The target was a DUF86 domain-containing protein from Dyadobacter, possibly a single domain of it: MKNNLGDPERLAHILEAIENIEMFLQNMDFAEFEISKLHLSATERQLEIIGEATASISSDTKLKFPEIEWQPIKRFRNIIAHEYFGVSTQILWGVVRKELPTLKLQIQNAIDHLNR

The starting binder was a nanobody, numbered here sequentially along its chain: QVQLQESGGGTVQPGGSLKLSCSAAPEPTIIINAMGWFRQAPGQEREFVAGINWEDGKTYYADSVKGRFTISRDNAMNAVYLQMNSVKAEDTAVYYCAALAKRRDLGLLNLEVYWGQGTQVTVSS

Predicted structure:
């Protein structure tokens, strides 16, 4: 019996954060996103939540789903916040539009597997 | 995991020109997502100068250098250049090349910043 009792809740938090980003950015293009401090800040907060929950996921669960990138988001957030080439919003947009949809499906699959 | 080698620094007169170069030598598993230049004058914080996105080639400049500096790249050589024209005394600083890179098998959440050693630019008569 694996000691991963908190992982379903942590995965649920990750899924919720992804869904929040999707809602925040509904019907928004990059030009609108780039100039909106509100949407930038809200999106960064949700990515921080994803990173914190990911760091707390047990090793057993991470080994079951190796396709998921479990790396902490804090390093990425530092790149966005302080030492950027003027490209940080473009990279953030790429993460949320190109990479989060795949992560969402992977997290849903992991939740379904663990709830069986 | 990315080695950055800068060149081109030196002394230049006000109103003159200087071209900085930086080549990146990433390990085979690393891809470059952006490169650019920062600078730091004595007693000041490091500040952004210019950057270029590696995917679409879009360029970005600090307001203090717009119209005077031009960033360009050579994708095949993983190199970035800074053409500095109409230089001013306030452009005196150590200029750092920087790269934003990740392992090719990981997503953008794994980006890291790599820094060069810096090259001195001195604007004096």
């Amino acid at each position: 019996m694996k000691n991963n009792l908190g992982d379903p809740e942590r995965l649920a938090h990750i899924l919720e954060a992804i869904e929040n980003i999707e809602m925040f950015l509904q019907n928004m293009d990059f030009a609108e996103f780039e100039i909106s401090k509100l949407h930038l800040s809200a999106t960064e907060r949700q990515l921080e939540i994803i990173g914190e929950a990911t760091a707390s996921i047990s090793s057993d669960t991470k080994l079951k789903f190796p396709e998921i990138e479990w790396q902490p988001i804090k390093r990425f957030r530092n790149i966005i916040a302080h030492e950027y080439f003027g490209v940080s919003t473009q990279i953030l947009w790429g993460v949320v539009r190109k990479e989060l949809p795949t992560l969402k499906l992977q997290i849903q699959n992991a939740i379904d597997h663990l709830n069986r | 995991q990315v080695q950055l080698q800068e060149s081109g620094g030196g002394t230049v007169q006000p109103g003159g020109s200087l071209k900085l170069s930086c080549s990146a030598a990433p390990e085979p598993t690393i891809i470059i997502n952006a490169m650019g230049w920062f600078r730091q004058a004595p007693g000041q914080e490091r500040e952004f100068v210019a950057g270029i996105n590696w995917e679409d080639g879009k360029t970005y400049y600090a307001d203090s250098v717009k119209g005077r500096f031009t960033i360009s790249r050579d994708n095949a050589m993983n190199a970035v250049y800074l053409q500095m024209n109409s230089v001013k005394a306030e452009d005196t600083a150590v200029y750092y090349c920087a790269a934003l890179a990740k392992r090719r098998d990981l997503g953008l959440l794994n980006l890291e910043v790599y820094w060069g050693q810096g090259t001195q630019v001195t604007v004096s008569s």

The site combined a largely hydrophobic helical surface, including I73, F76, I79, I91 and V95, with a loop running from Y84 to S88. Nanobody CDR3 lay against the helices through L100, L108, L109 and L111, while its E112 formed a salt bridge with target R75. CDR2 residues N53 and D56 hydrogen-bonded to target Q90, and the binder's A34, F38 and Y60 met the loop. All structures and binding effects described here, however plausible, were computed and not measured.

Round 1 changed G to R at position 51, L to K at 100 and L to I at 108, and the variant underperformed badly in silico. Binder G51 had made no lasting contact, L100 had rested against target I79, and L108 had met G94 and E99, with a backbone hydrogen bond to the latter. No reliable complex emerged. A charge beside I79 may have been costly, but the substitutions could not be separated.

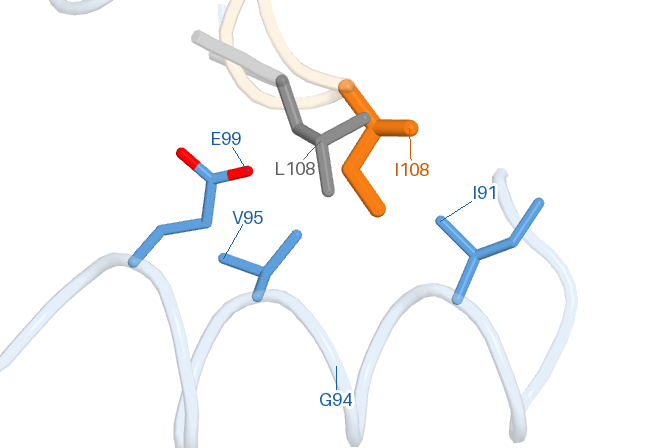
L to I at position 108 near target I91, G94, V95 and E99, with the old side chain in gray, the new in orange and target residues in blue. These views use one predicted model apiece and draw its polar contacts as dashes; the text follows the consensus of the predictions, so the two can differ.

In round 2, D to N at position 56, L to T at 100 and L to Y at 111 underperformed the parent sequence in silico. These binder residues had contacted target Q90, I79 and I91, respectively. The variant's placement was uncertain, though replacing both leucines with hydroxyl-bearing side chains plausibly suited the two isoleucines poorly.

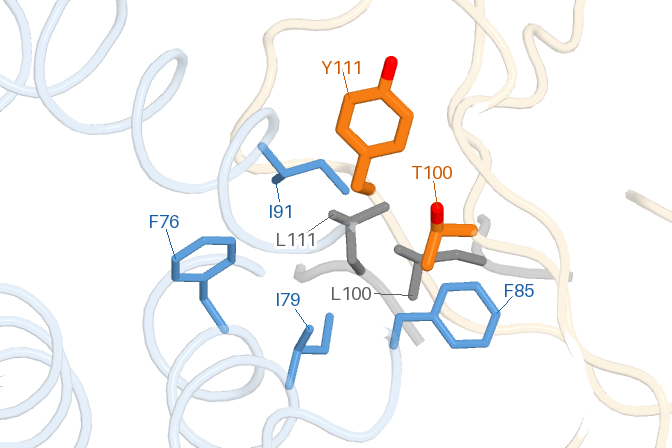
L to T at position 100 and L to Y at 111, with target F76, I79, F85 and I91.

Round 3 paired L to A at position 111 with E to Y at 112, which also underperformed in silico. Alanine offered less surface to target I91, and tyrosine lacked the charge that had paired with target R75. Either loss could have mattered, and the model settled on no dependable arrangement.

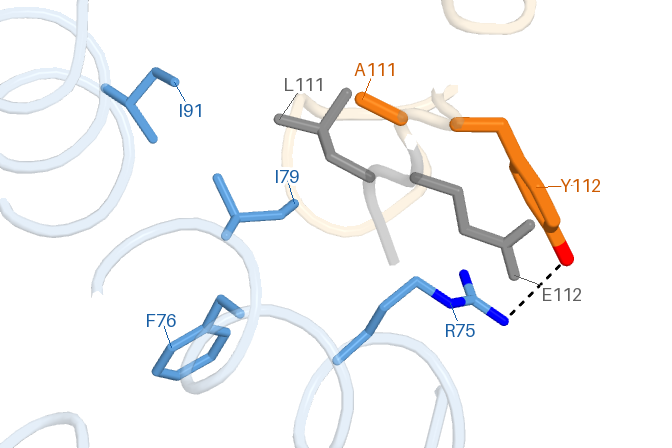
L to A at position 111 and E to Y at 112, with target R75, F76, I79 and I91.

Round 4 combined I to Y at position 52 with L to F at 109, and outperformed the parent sequence by a wide margin in silico. Position 52 had no stable target contact before or after. Binder L109 had touched target I73, F76 and V95, and phenylalanine kept these while reaching P72, E99, L100 and L103. The ring appeared to fill a hydrophobic pocket more completely, making it the likelier contributor, though it was not tested alone. Binder N53 lost its hydrogen bond to Q90, and Y60 left V87. Both substitutions were carried forward.

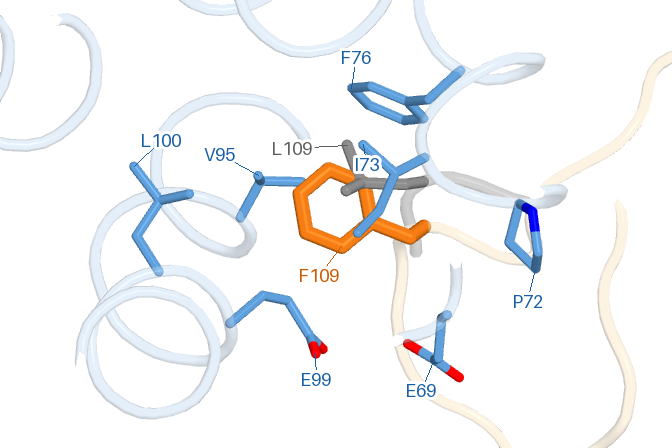
L to F at position 109, with target E69, P72, I73, F76, V95, E99 and L100.

Y to W at position 60, F to I at 109 and N to G at 110 made up round 5, which underperformed heavily in silico. In the parent sequence, Y60 had lain against target G86 and S88, while N110 had hydrogen-bonded to E69 and touched P72. The variant gave up that polar side chain along with the neighboring ring, possibly loosening CDR3, and could not be placed with confidence.

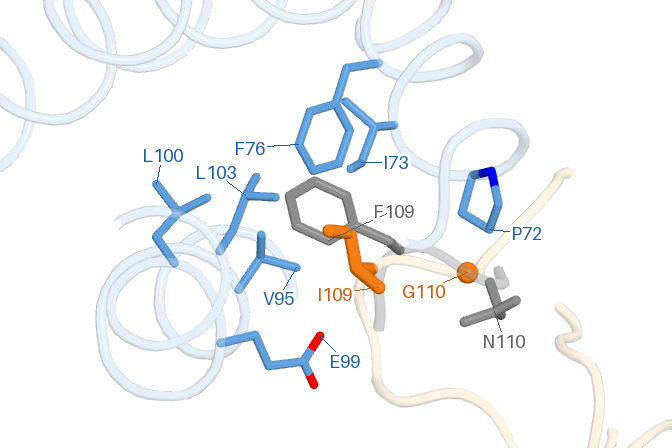
F to I at position 109 and N to G at 110, with target P72, I73, F76, V95, E99 and L103.

Round 6 introduced M to Y at position 35, N to M at 110 and L to M at 111, and strongly underperformed in silico. Position 35 still only grazed target F85, and the methionines kept the contacts with P72 and I91, but M110 could not reproduce the hydrogen bond to E69. Elsewhere, binder F48 left F85, F109 left target L100, and binder K58 lost a salt bridge with target E34. New contacts at F85, S88 and I91 apparently did not compensate.

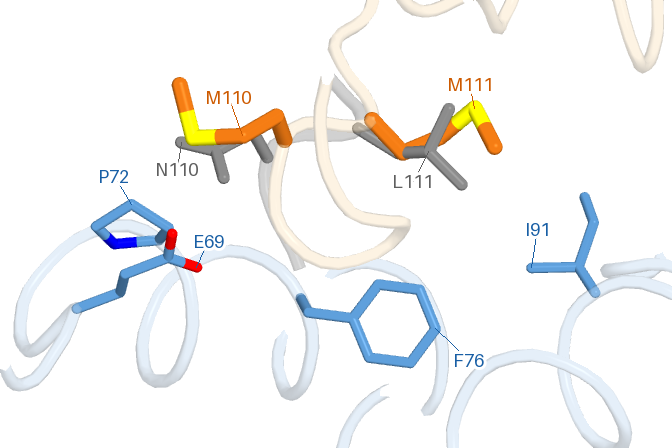
N to M at position 110 and L to M at 111, with target E69, P72, F76 and I91.

With G to L at position 107 and E to R at 112, round 7 underperformed sharply in silico. Leucine turned a marginal contact with target E99 into a fuller one, and binder F109 gained a backbone hydrogen bond there. However, R112 put a positive charge beside target R75, where a salt bridge had been. Repulsion was the most natural explanation, although losing a flexible glycine may also have hurt.

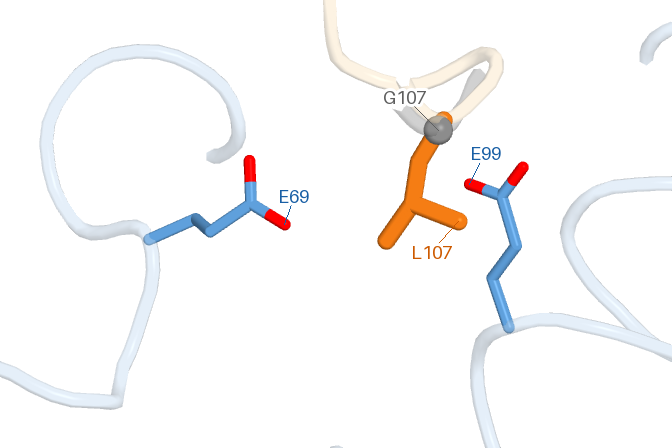
G to L at position 107, with target E69 and E99.

Round 8, F to S at position 109 with N to D at 110, underperformed by a large margin in silico. No trustworthy structure resulted. Serine was presumably too small and polar for the pocket around target I73, F76 and V95, and aspartate would have brought a negative charge to E69, the former hydrogen-bond partner of binder N110.

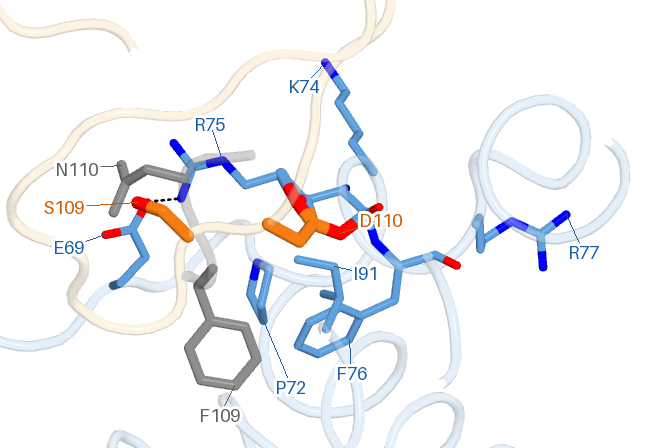
F to S at position 109 and N to D at 110, with target E69, P72, R75 and F76.

Round 9 made one substitution, L to V at position 108, and it underperformed severely in silico. Leucine had lain across target G94, V95 and E99. Valine kept V95 and the backbone hydrogen bond and gained F76, but lost the packing against G94 and E99. Binder A34 and V113 also gained contacts with the target loop. The result suggested that leucine's shape mattered: valine is shorter and branches next to the backbone, as does the isoleucine of round 1.

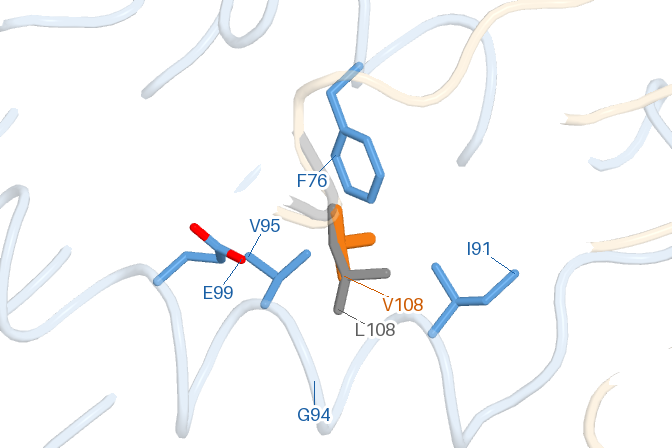
L to V at position 108, with target F76, I91, G94, V95 and E99.

In round 10, A to I at position 98, G to R at 107 and F to N at 109 greatly underperformed in silico. Binder A98 had contacted target F85, and G107 had only brushed E99. The new binding mode was unresolved, but a polar amide was probably a poor replacement for the ring in the hydrophobic pocket.

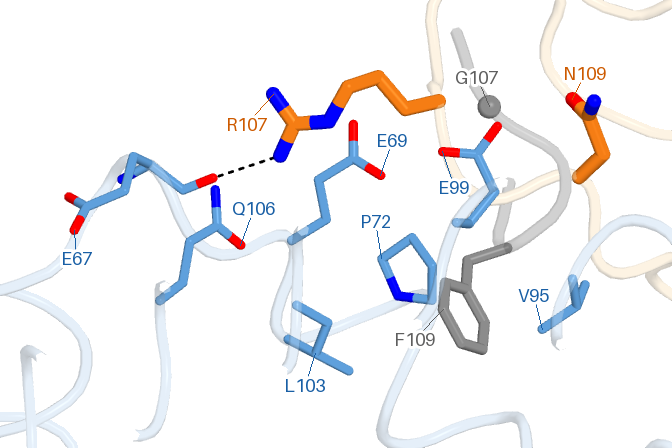
G to R at position 107 and F to N at 109, with target E69, P72, V95, E99 and L103.

Round 11 brought A to G at position 34, N to Y at 53 and F to L at 109, and underperformed in silico. Position 34 remained at the fringe of target F85. Binder Y53 traded a hydrogen bond to S88 for packing against V87 and Q90, which Y60 also reached. The restored L109 held only V95, while binder L108 lost that residue and K58 lost its salt bridge. The retreat from the pocket supported the reading that phenylalanine had driven round 4.

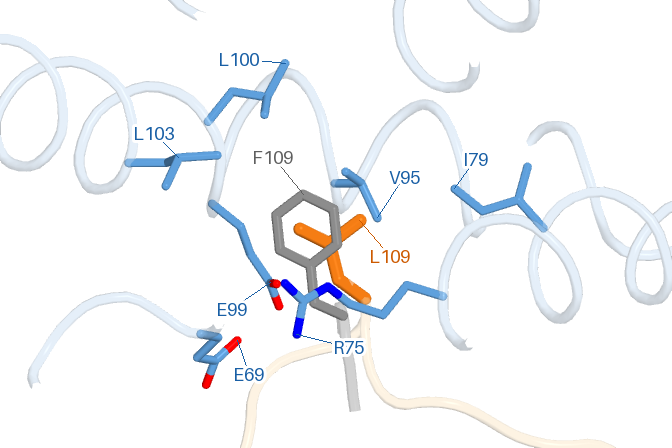
F to L at position 109, with target V95, E99, L100 and L103.

N to S at position 53, alone in round 12, performed on par with the parent sequence in silico. Serine lost the hydrogen bond to target S88 and found no other partner, so that bond seemed to contribute little. The parent sequence kept N53.

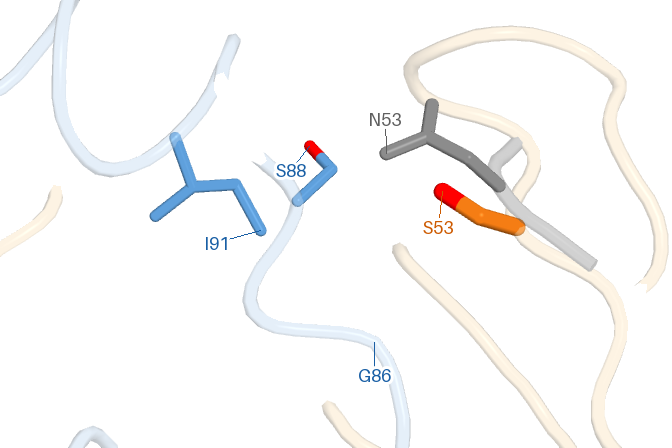
N to S at position 53, with target G86, S88 and I91.

Round 13 tried K to Y at position 58, L to I at 108 and F to M at 109, and underperformed markedly in silico. It removed the charge that had paired with target E34 and reshaped both residues lying against V95 and E99. The complex was too uncertain to interpret, though the outcome fitted a preference for leucine followed by phenylalanine.

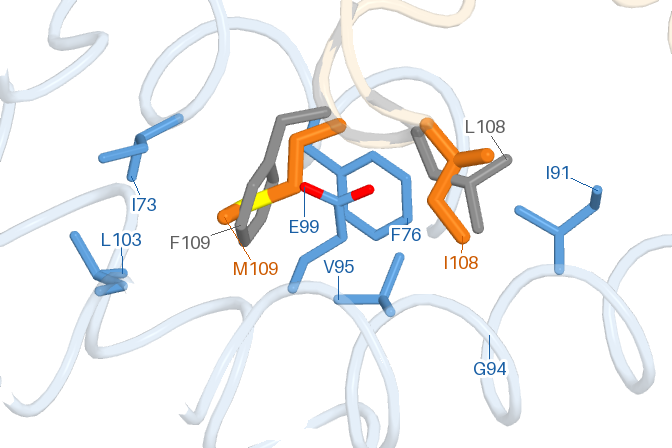
L to I at position 108 and F to M at 109, with target I73, F76, G94, V95 and E99.

For round 14, G to N at position 57, A to N at 98 and V to I at 113 outperformed the parent sequence in silico. Position 57 stayed clear of the target. Binder N98 exchanged alanine's contact with F85 for packing and a hydrogen bond with Y84. V113 had scarcely reached target I79, whereas the longer isoleucine met both I79 and Y84. Binder A34 and Y60 picked up F85 as L100 left it, E55 reached I91, and the K58 salt bridge disappeared. Closer engagement of Y84 plausibly explained the gain, and all three substitutions were kept.

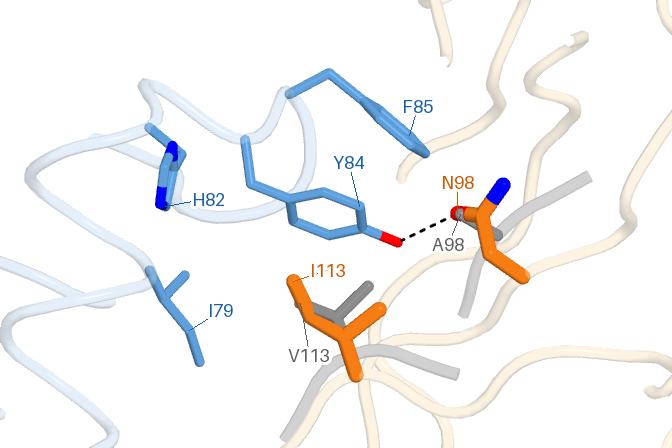
A to N at position 98 and V to I at 113, with target I79, H82, Y84 and F85.

Round 15 changed only N to Y at position 33, in CDR1, and outperformed in silico. Asparagine had just skimmed target I91, while tyrosine settled against it and binder E55 lost its contact there. An aromatic face probably covered this hydrophobic side chain better than either polar residue. Y33 joined the parent sequence.

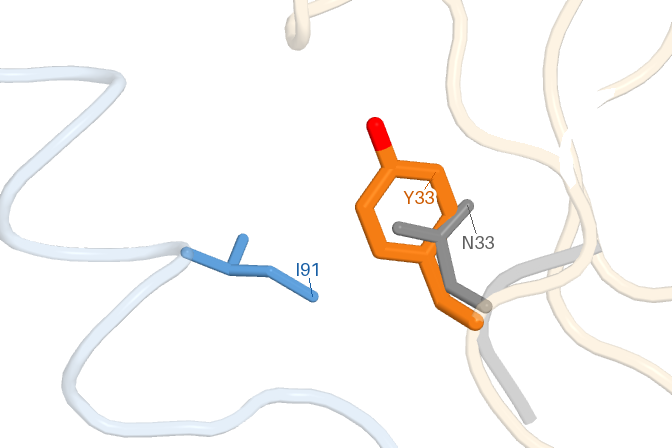
N to Y at position 33, with target I91.

In round 16, Y to F at position 52 roughly matched the parent sequence in silico. Either ring made only glancing contact with target F85, so the hydroxyl appeared dispensable. Binder F109 regained target L100 without a clear benefit, and Y52 was retained.

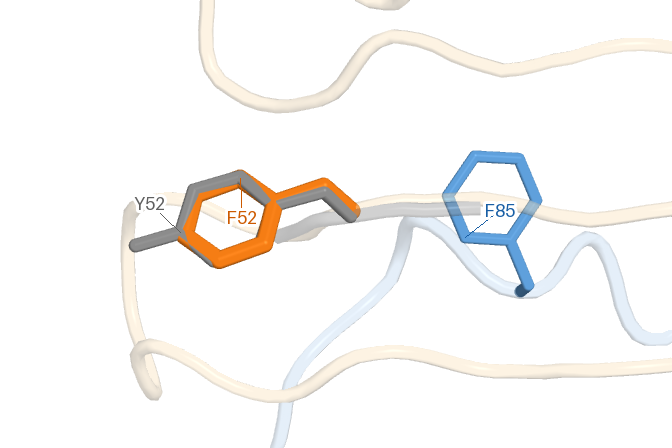
Y to F at position 52, with target F85.

The best design came from round 15 and carried Y33, Y52, N57, N98, F109 and I113. It far outperformed the starting nanobody in silico, with a confidently predicted interface: QVQLQESGGGTVQPGGSLKLSCSAAPEPTIIIYAMGWFRQAPGQEREFVAGYNWEDNKTYYADSVKGRFTISRDNAMNAVYLQMNSVKAEDTAVYYCNALAKRRDLGLFNLEIYWGQGTQVTVSS

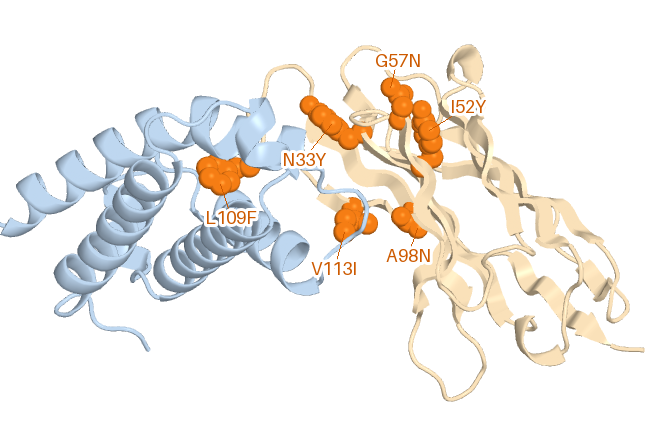
The final complex, with the target in pale blue, the binder in pale orange and side chains that differ from the start as orange spheres.

Overall, the predictions favored a binder anchored by CDR3. Its core was phenylalanine at 109, in the pocket lined by target P72, I73, F76, V95 and L103, and leucine at 108, across G94, V95 and E99. Beside these, they favored an amide at 110 for target E69 and an acid at 112 for R75. Target I91 was best covered by binder L111 and an aromatic residue at 33. Around target I79 and Y84, the preferred set was L100, I113 and a hydrogen-bonding N98, while binder A34, F38, F48 and Y60 surrounded F85. Positions 52 and 53 tolerated the conservative changes tested.

The clearest substitution to avoid was valine at 108. Smaller, non-aromatic or polar residues at 109, loss of the amide at 110, a positive charge at 112 and polar replacements for L100 were also disfavored in the predictions, although each was tested only alongside other substitutions.